Target, the ribonuclease VapC from an uncultured Phycisphaerae bacterium: MTGAPVAFLLDTNCWMEVIRGRPNAADVQALLAEVPAIRLALSDFSLHSVGVVMRRKGIVGQFSTFIADVGIGVAVDVVTLGTDDMRRVADACVAHGLDFDDAYQYVAAELHGLKLVSLDAGFDRTPNGRLTPAAALQAFRDEQSRQQKQQP

Starting binder, an 87-residue minibinder: NKEELLSILRRMAEKHEKALKHFQKEAEQAGKDSETASSQLAKRILEKAKSVLAAGSGSSEEEIEEVMREMKKAAKPIREEWKQLHQ

Predicted starting complex, target first:
Amino acid sequence: MTGAPVAFLLDTNCWMEVIRGRPNAADVQALLAEVPAIRLALSDFSLHSVGVVMRRKGIVGQFSTFIADVGIGVAVDVVTLGTDDMRRVADACVAHGLDFDDAYQYVAAELHGLKLVSLDAGFDRTPNGRLTPAAALQAFRDEQSRQQKQQP
Amino acid sequence: NKEELLSILRRMAEKHEKALKHFQKEAEQAGKDSETASSQLAKRILEKAKSVLAAGSGSSEEEIEEVMREMKKAAKPIREEWKQLHQ
Repeated sequence: MTGAPVAFLLDTNCWMEVIRGRPNAADVQALLAEVPAIRLALSDFSLHSVGVVMRRKGIVGQFSTFIADVGIGVAVDVVTLGTDDMRRVADACVAHGLDFDDAYQYVAAELHGLKLVSLDAGFDRTPNGRLTPAAALQAFRDEQSRQQKQQP
Repeated sequence: NKEELLSILRRMAEKHEKALKHFQKEAEQAGKDSETASSQLAKRILEKAKSVLAAGSGSSEEEIEEVMREMKKAAKPIREEWKQLHQ
């Protein structure tokens, strides 16, 4: 076991940080620019939420371009939960004190073997935790440095 | 419109190509096969996308949309094989 996360699920709030121009947008943008897209994922719920917010902001015409620019579907994975998995979401709400939206992300990350990236510190009370966008980028950089030192 | 579809396809093809190259590089570094059936299919679809882009307005919207769908389908096996490298 390497101990370092290999692939990341970006929680809805990460995407909203960028779309709404919030204070941590630069951290998310740096993560998206530097981490290879094949290592990144978002849930179908998060993708839907971006569409809803873009519509509300009157910029939904940019939704297809946003998807293409990020590489969603061709490099960045879209993960989903089936009806058989939804019991796990309800269980996570109870077990970890998560609201339903947070529990969906938590379970999606867990079932798909992804490290959750989120701005919500509420995940810190869960067994799997989360990384902030800045911490996720740093974890990727640290792994790259270790791999470079191990080459012949 | 067609111009917008071509712009989207170009962006998708760039991301698809980078993901494929990243997978192949990691597979080679791990001593694993980088020329799998999945990577060969992804490469063929990338070349088809480049041909459609080169034709520009000479391509139909249906042709552009078809290669977009093919690219999305080809990406999933690449990601699955990439995940196997890290198990």

The site centers on a target loop carrying G71, G73, V74 and A75. It is flanked by helical A68 and D69, by I38 and R39 on another helix, by strand residue D77, and by V6 and A7 near the N-terminus. The binder meets it with helices 1 and 3. All structures and binding effects described here are model predictions, not experimental findings. Each trial modifies the template, meaning the best design so far.

## Trial 1: position 16

Predicted binding by the H16S variant surpasses that of the starting design. On helix 1, histidine only grazes target V74, whereas serine rests against it. Shedding the polar ring may ease the fit beside this hydrophobic residue, though one contact is thin evidence for a mechanism. H16S enters the template.

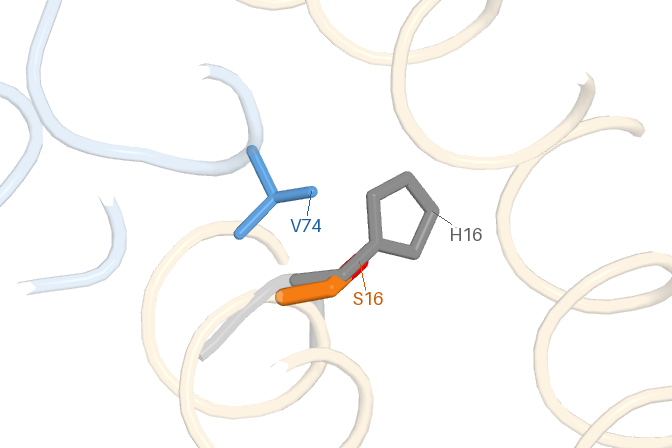
H16S beside target V74, with the old side chain in gray, the new one in orange and the target in blue. Dashes in these pictures mark polar contacts in a single prediction; the text counts only contacts that most of the models share.

## Trial 2: positions 12, 15 and 79

In the model, M12F, K15I and R79P together are a large loss for binding. The variant has no reliable docked arrangement. In the template, M12 covers target A68 and V74, and K15 hydrogen-bonds to the backbone of target D69. R79 bonds to the target backbone at I38, L40 and A75 and forms a salt bridge with D77. Proline can do none of this and tends to disrupt helices, making it a plausible but unisolated cause.

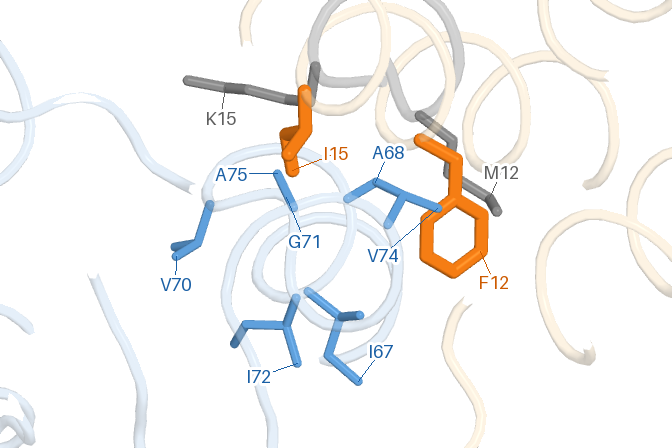
K15I and M12F, overlaid on the template's pose, near target A68, G71 and V74.

## Trial 3: position 82

For W82Y, the model expects binding to fall. The tryptophan on helix 3 spans target V6, A7, I38 and R39. Tyrosine keeps the last two and hydrogen-bonds to R39, but releases V6 and A7, while binder H86 slips from target V6 to P5. The new bond apparently cannot replace the indole's broad nonpolar coverage.

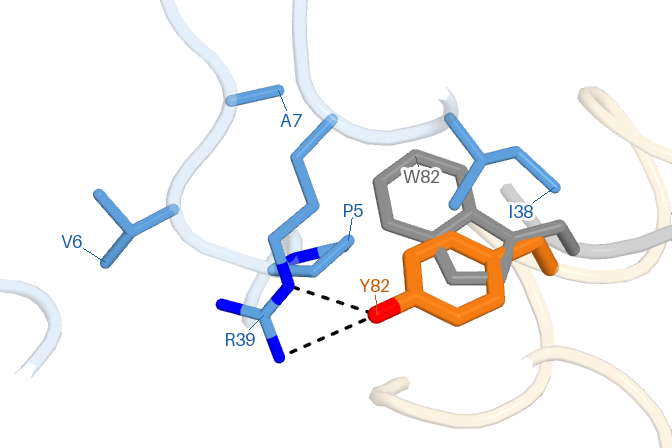
W82Y among target V6, A7, I38 and R39.

## Trial 4: position 15

Computed binding by the K15A variant resembles that of the template. Lysine bonds to the backbone of target D69 and lies against V70 and G71, while alanine merely brushes the area. The lysine's contacts seem to contribute little overall, perhaps because ordering a flexible chain has a cost. The change is not kept.

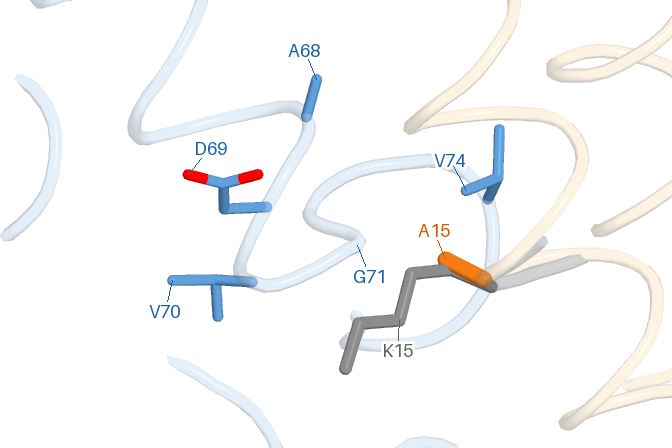
K15A near target D69, V70 and G71.

## Trial 5: positions 11, 22 and 78

Taken together, R11H, H22Q and I78L are predicted to be neutral for binding. H11 retains target A68 but gives up arginine's contact with T65 and salt bridge to D69. Q22 covers target P36 and I38 as histidine does, and position 78 loses a faint touch on I38. The D69 bridge looks dispensable, although a new bond from binder K76 to the backbone of target V78 could compensate. The template stands.

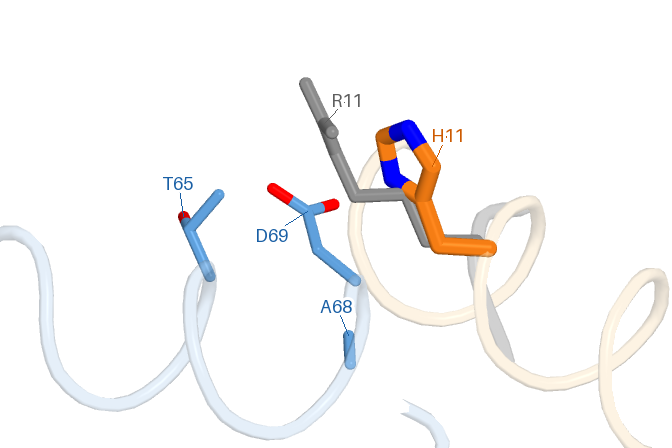
R11H facing target T65, A68 and D69.

## Trial 6: positions 22, 26 and 75

For H22E, E26I and A75L combined, the model expects binding to fall sharply. The salt bridge to target R39 passes from binder position 26 to E22, and I26 meets target P5. Leucine at binder position 75 touches target V74, as alanine does, while binder R11 and M12 each lose a contact. Crowding by leucine, or a charge placed against nonpolar target P36 and I38, could be responsible.

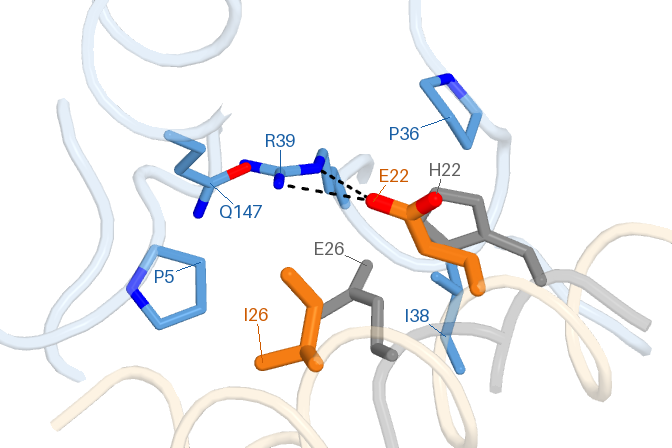
H22E and E26I near target P5, P36, I38 and R39.

## Trial 7: positions 16, 26 and 79

Predicted binding by the S16T, E26K and R79H variant trails far behind that of the template. T16 loosens the contact with target V74, and K26 puts a positive charge beside target R39, its position's former salt-bridge partner. The shorter, largely neutral H79 keeps the backbone bond to target A75 but loses those to I38 and L40, along with the D77 bridge. Both charge changes are likely contributors.

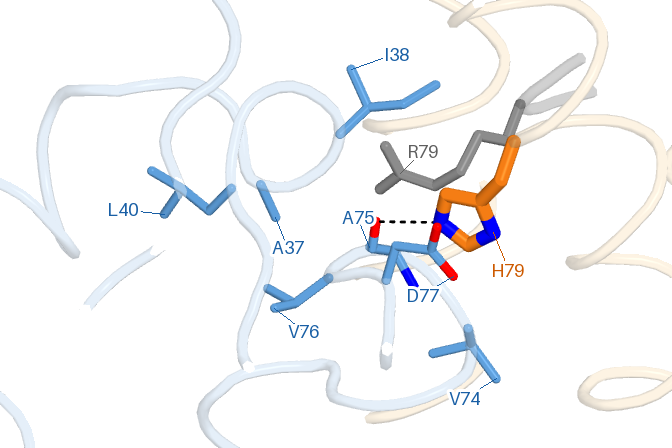
R79H near target I38, L40, A75 and D77.

## Trial 8: positions 15, 22 and 41

In the model, K15N, H22T and L41E together are a gain for binding. N15 hydrogen-bonds to the backbone of target A68 instead of D69 and stays against G71. T22 preserves the packing on target P36 and I38, although binder M12 loses target A68. Position 41, on helix 2, has no lasting target contact with either side chain. Compact polar residues may suit this surface, but no single change can be credited. All three join H16S in the template.

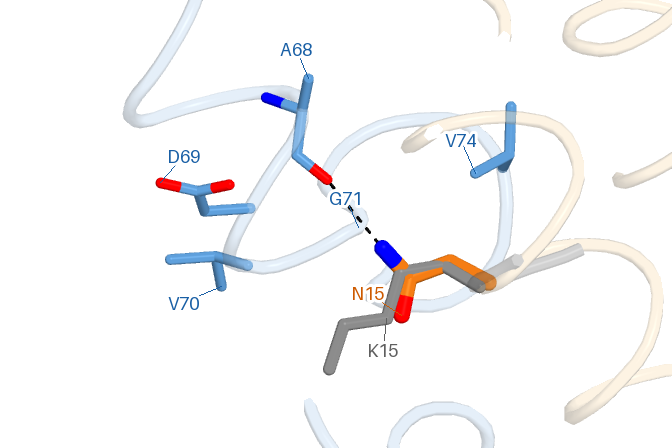
K15N near target A68, D69 and G71.

## Trial 9: position 86

For H86Y, the model expects binding to fall. Histidine, near the end of helix 3, sits on target V6, whereas tyrosine moves to P5 and hydrogen-bonds to R39. Binder W82 also leaves target V6 and A7 for P5. As in trial 3, a bond to R39 does not appear to repay the lost packing.

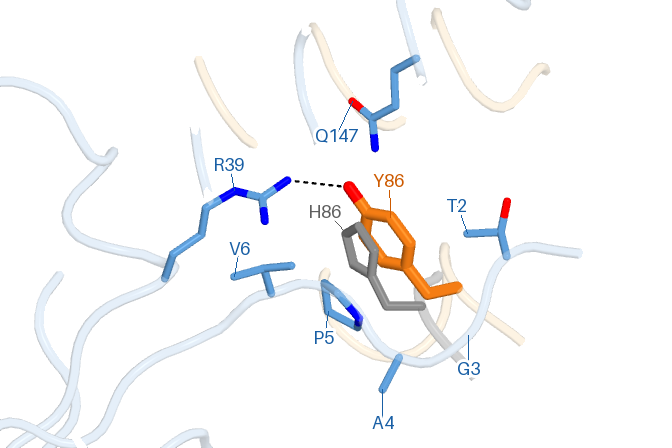
H86Y near target P5, V6 and R39.

## Trial 10: positions 23, 82 and 86

Computed binding by the F23V, W82Y and H86W variant trails that of the template. V23 sits closer against target I38 than phenylalanine does, but binder T22 loses that contact. Y82 again trades target V6 and A7 for a bond to R39, and W86 leaves V6 for A4 and P5. Tryptophan one helical turn along seems unable to substitute for W82.

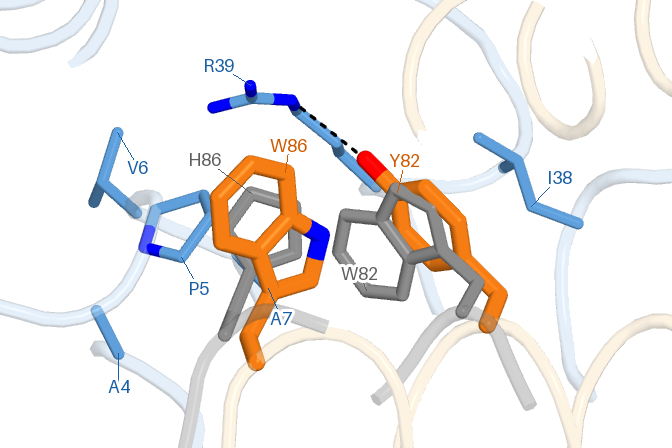
W82Y and H86W near target P5, V6, A7 and R39.

## Trial 11: positions 78, 79 and 83

The combination of I78V, R79D and K83D is a large predicted loss for binding. The model finds no convincing placement for it. In the template, I78 skims target I38 and K83 makes no regular contact, which points toward position 79. Aspartate there cannot donate arginine's hydrogen bonds and would probably repel target D77.

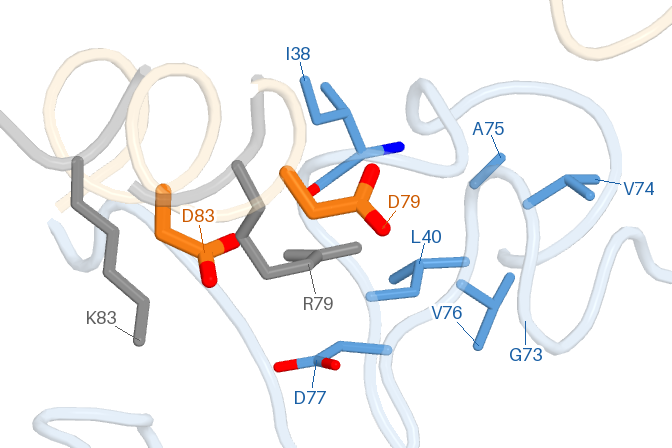
R79D and K83D, overlaid on the template's pose, near target I38, A75 and D77.

## Trial 12: positions 23, 71 and 82

For F23M, M71F and W82I combined, the model expects binding to fall steeply. M23 loses a marginal contact with target I38, and F71, like the methionine, only grazes target V74. I82 retains just I38 of tryptophan's four target partners, while binder N15 and R79 rearrange their backbone bonds. Hydrophobicity without breadth is probably insufficient at position 82.

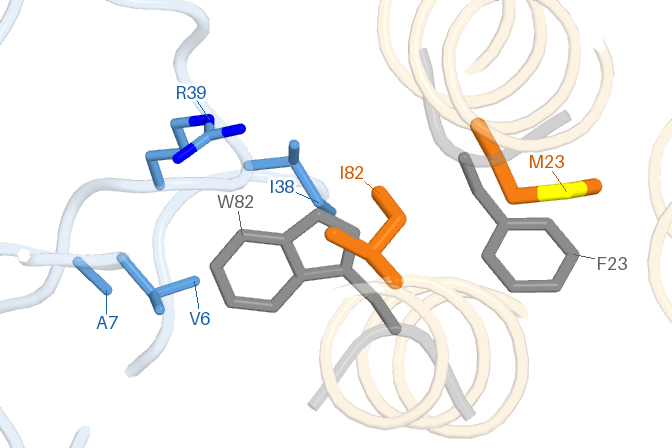
W82I and F23M near target V6, A7, I38 and R39.

## Trial 13: position 16

Predicted binding by the S16F variant resembles that of the template. Serine now touches target V74 only lightly. Phenylalanine packs against it, and binder M12 regains target A68. A large ring evidently fits, so small size alone is unlikely to explain trial 1. Serine stays.

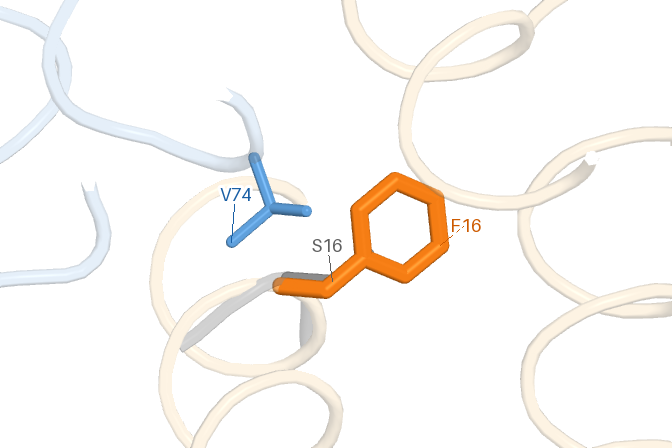
S16F beside target V74.

## Trial 14: position 72

In the model, K72L makes little difference to binding. On helix 3, leucine turns lysine's glancing contacts with target G73 and V74 into firmer packing, and binder I8 gains target A68. The contacts do not explain why this brings no benefit. Lysine stays.

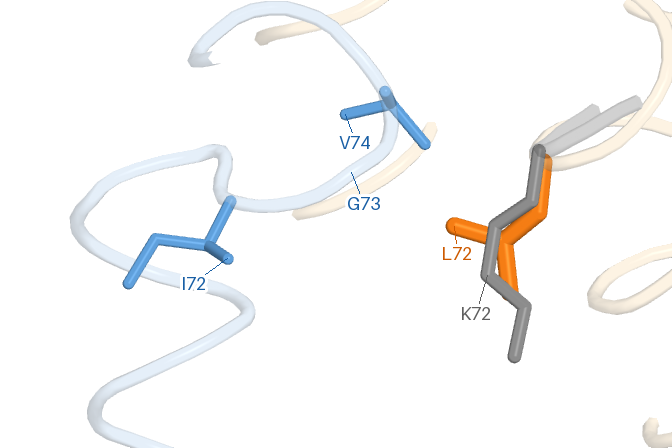
K72L beside target G73 and V74.

## Trial 15: positions 19, 72 and 86

For A19F, K72G and H86L combined, the model expects binding to fall sharply. F19 extends alanine's contact with target A75 to I38, and G72 loses a light touch on target V74. L86 shifts to target P5, and neither it nor W82 holds V6. Crowding at position 19, a helix weakened by glycine and the uncovered V6 could all contribute.

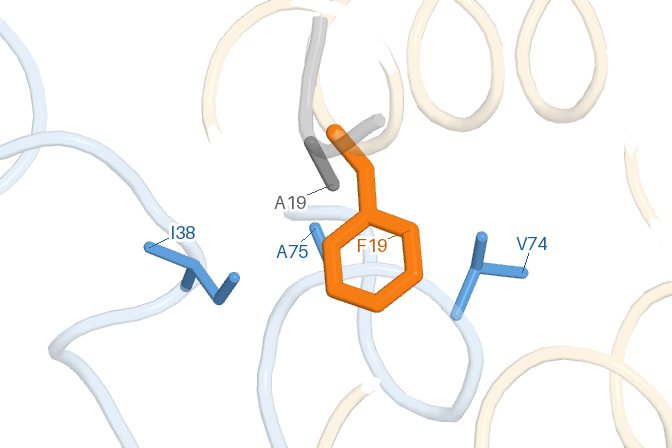
A19F near target I38, V74 and A75.

## Trial 16: positions 12, 19 and 29

Computed binding by the M12F, A19L and Q29R variant trails that of the template. All three gain contacts: F12 with target I67 and A68, L19 with I38 and V74, and R29 with Q147 and Q151. However, binder N15 and R79 lose their backbone bonds to target A68 and A75 respectively and form others, while T22 leaves target I38. The added bulk may displace a better fit.

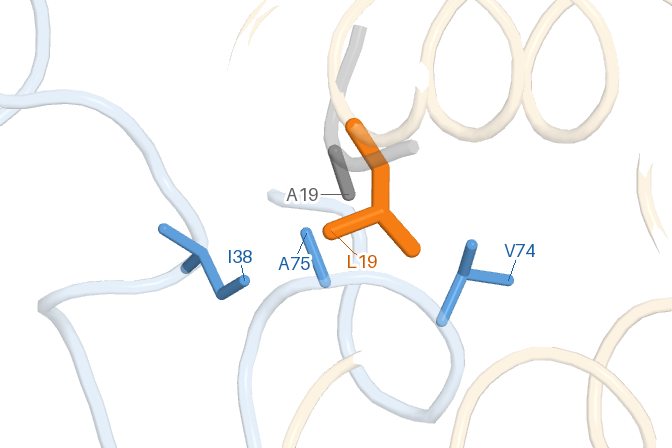
A19L near target I38, V74 and A75.

## Trial 17: position 11

R11K is predicted to leave binding essentially unchanged. Lysine reproduces arginine's packing on target A68 and D69 and its salt bridge to D69, so either long, positive side chain seems to serve. Arginine stays.

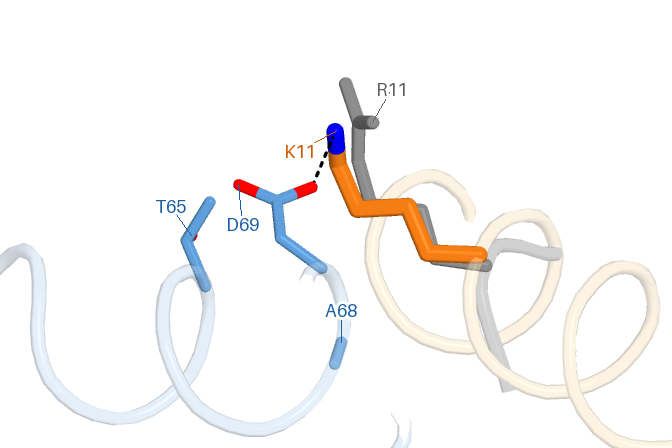
R11K facing target T65, A68 and D69.

## The resulting design

The best design comes from trial 8 and carries K15N, H16S, H22T and L41E. Its modelled interface is confident, and its predicted binding is far better than that of the start.

Final sequence: NKEELLSILRRMAENSEKALKTFQKEAEQAGKDSETASSQEAKRILEKAKSVLAAGSGSSEEEIEEVMREMKKAAKPIREEWKQLHQ

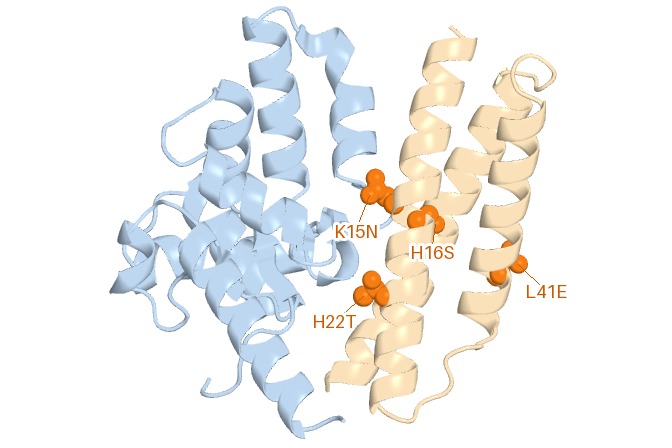
The final complex, with the target in pale blue, the binder in pale orange and side chains that differ from the start as orange spheres.

## What the target asks of a binder

On helix 3, the predictions favor a broad tryptophan at 82, covering target V6, A7, I38 and R39, with histidine at 86 resting on V6. Single changes support both choices. They also favor arginine at 79, which pairs with target D77 and donates hydrogen bonds to the target backbone, although its replacements always come with other changes.

On helix 1, they favor serine over histidine at 16, with phenylalanine doing about as well as serine. Evidence from combined changes supports asparagine at 15, threonine at 22 and glutamate at 26 opposite target R39. Positions 11, 15 and 72 tolerate some variation.

The predictions argue against uncovering target V6, losing the positive charge at 79 and placing a positive charge beside target R39. More tentatively, they discourage enlarging the binder's alanines at 19 and 75. On this surface, additional contacts do not by themselves improve predicted binding.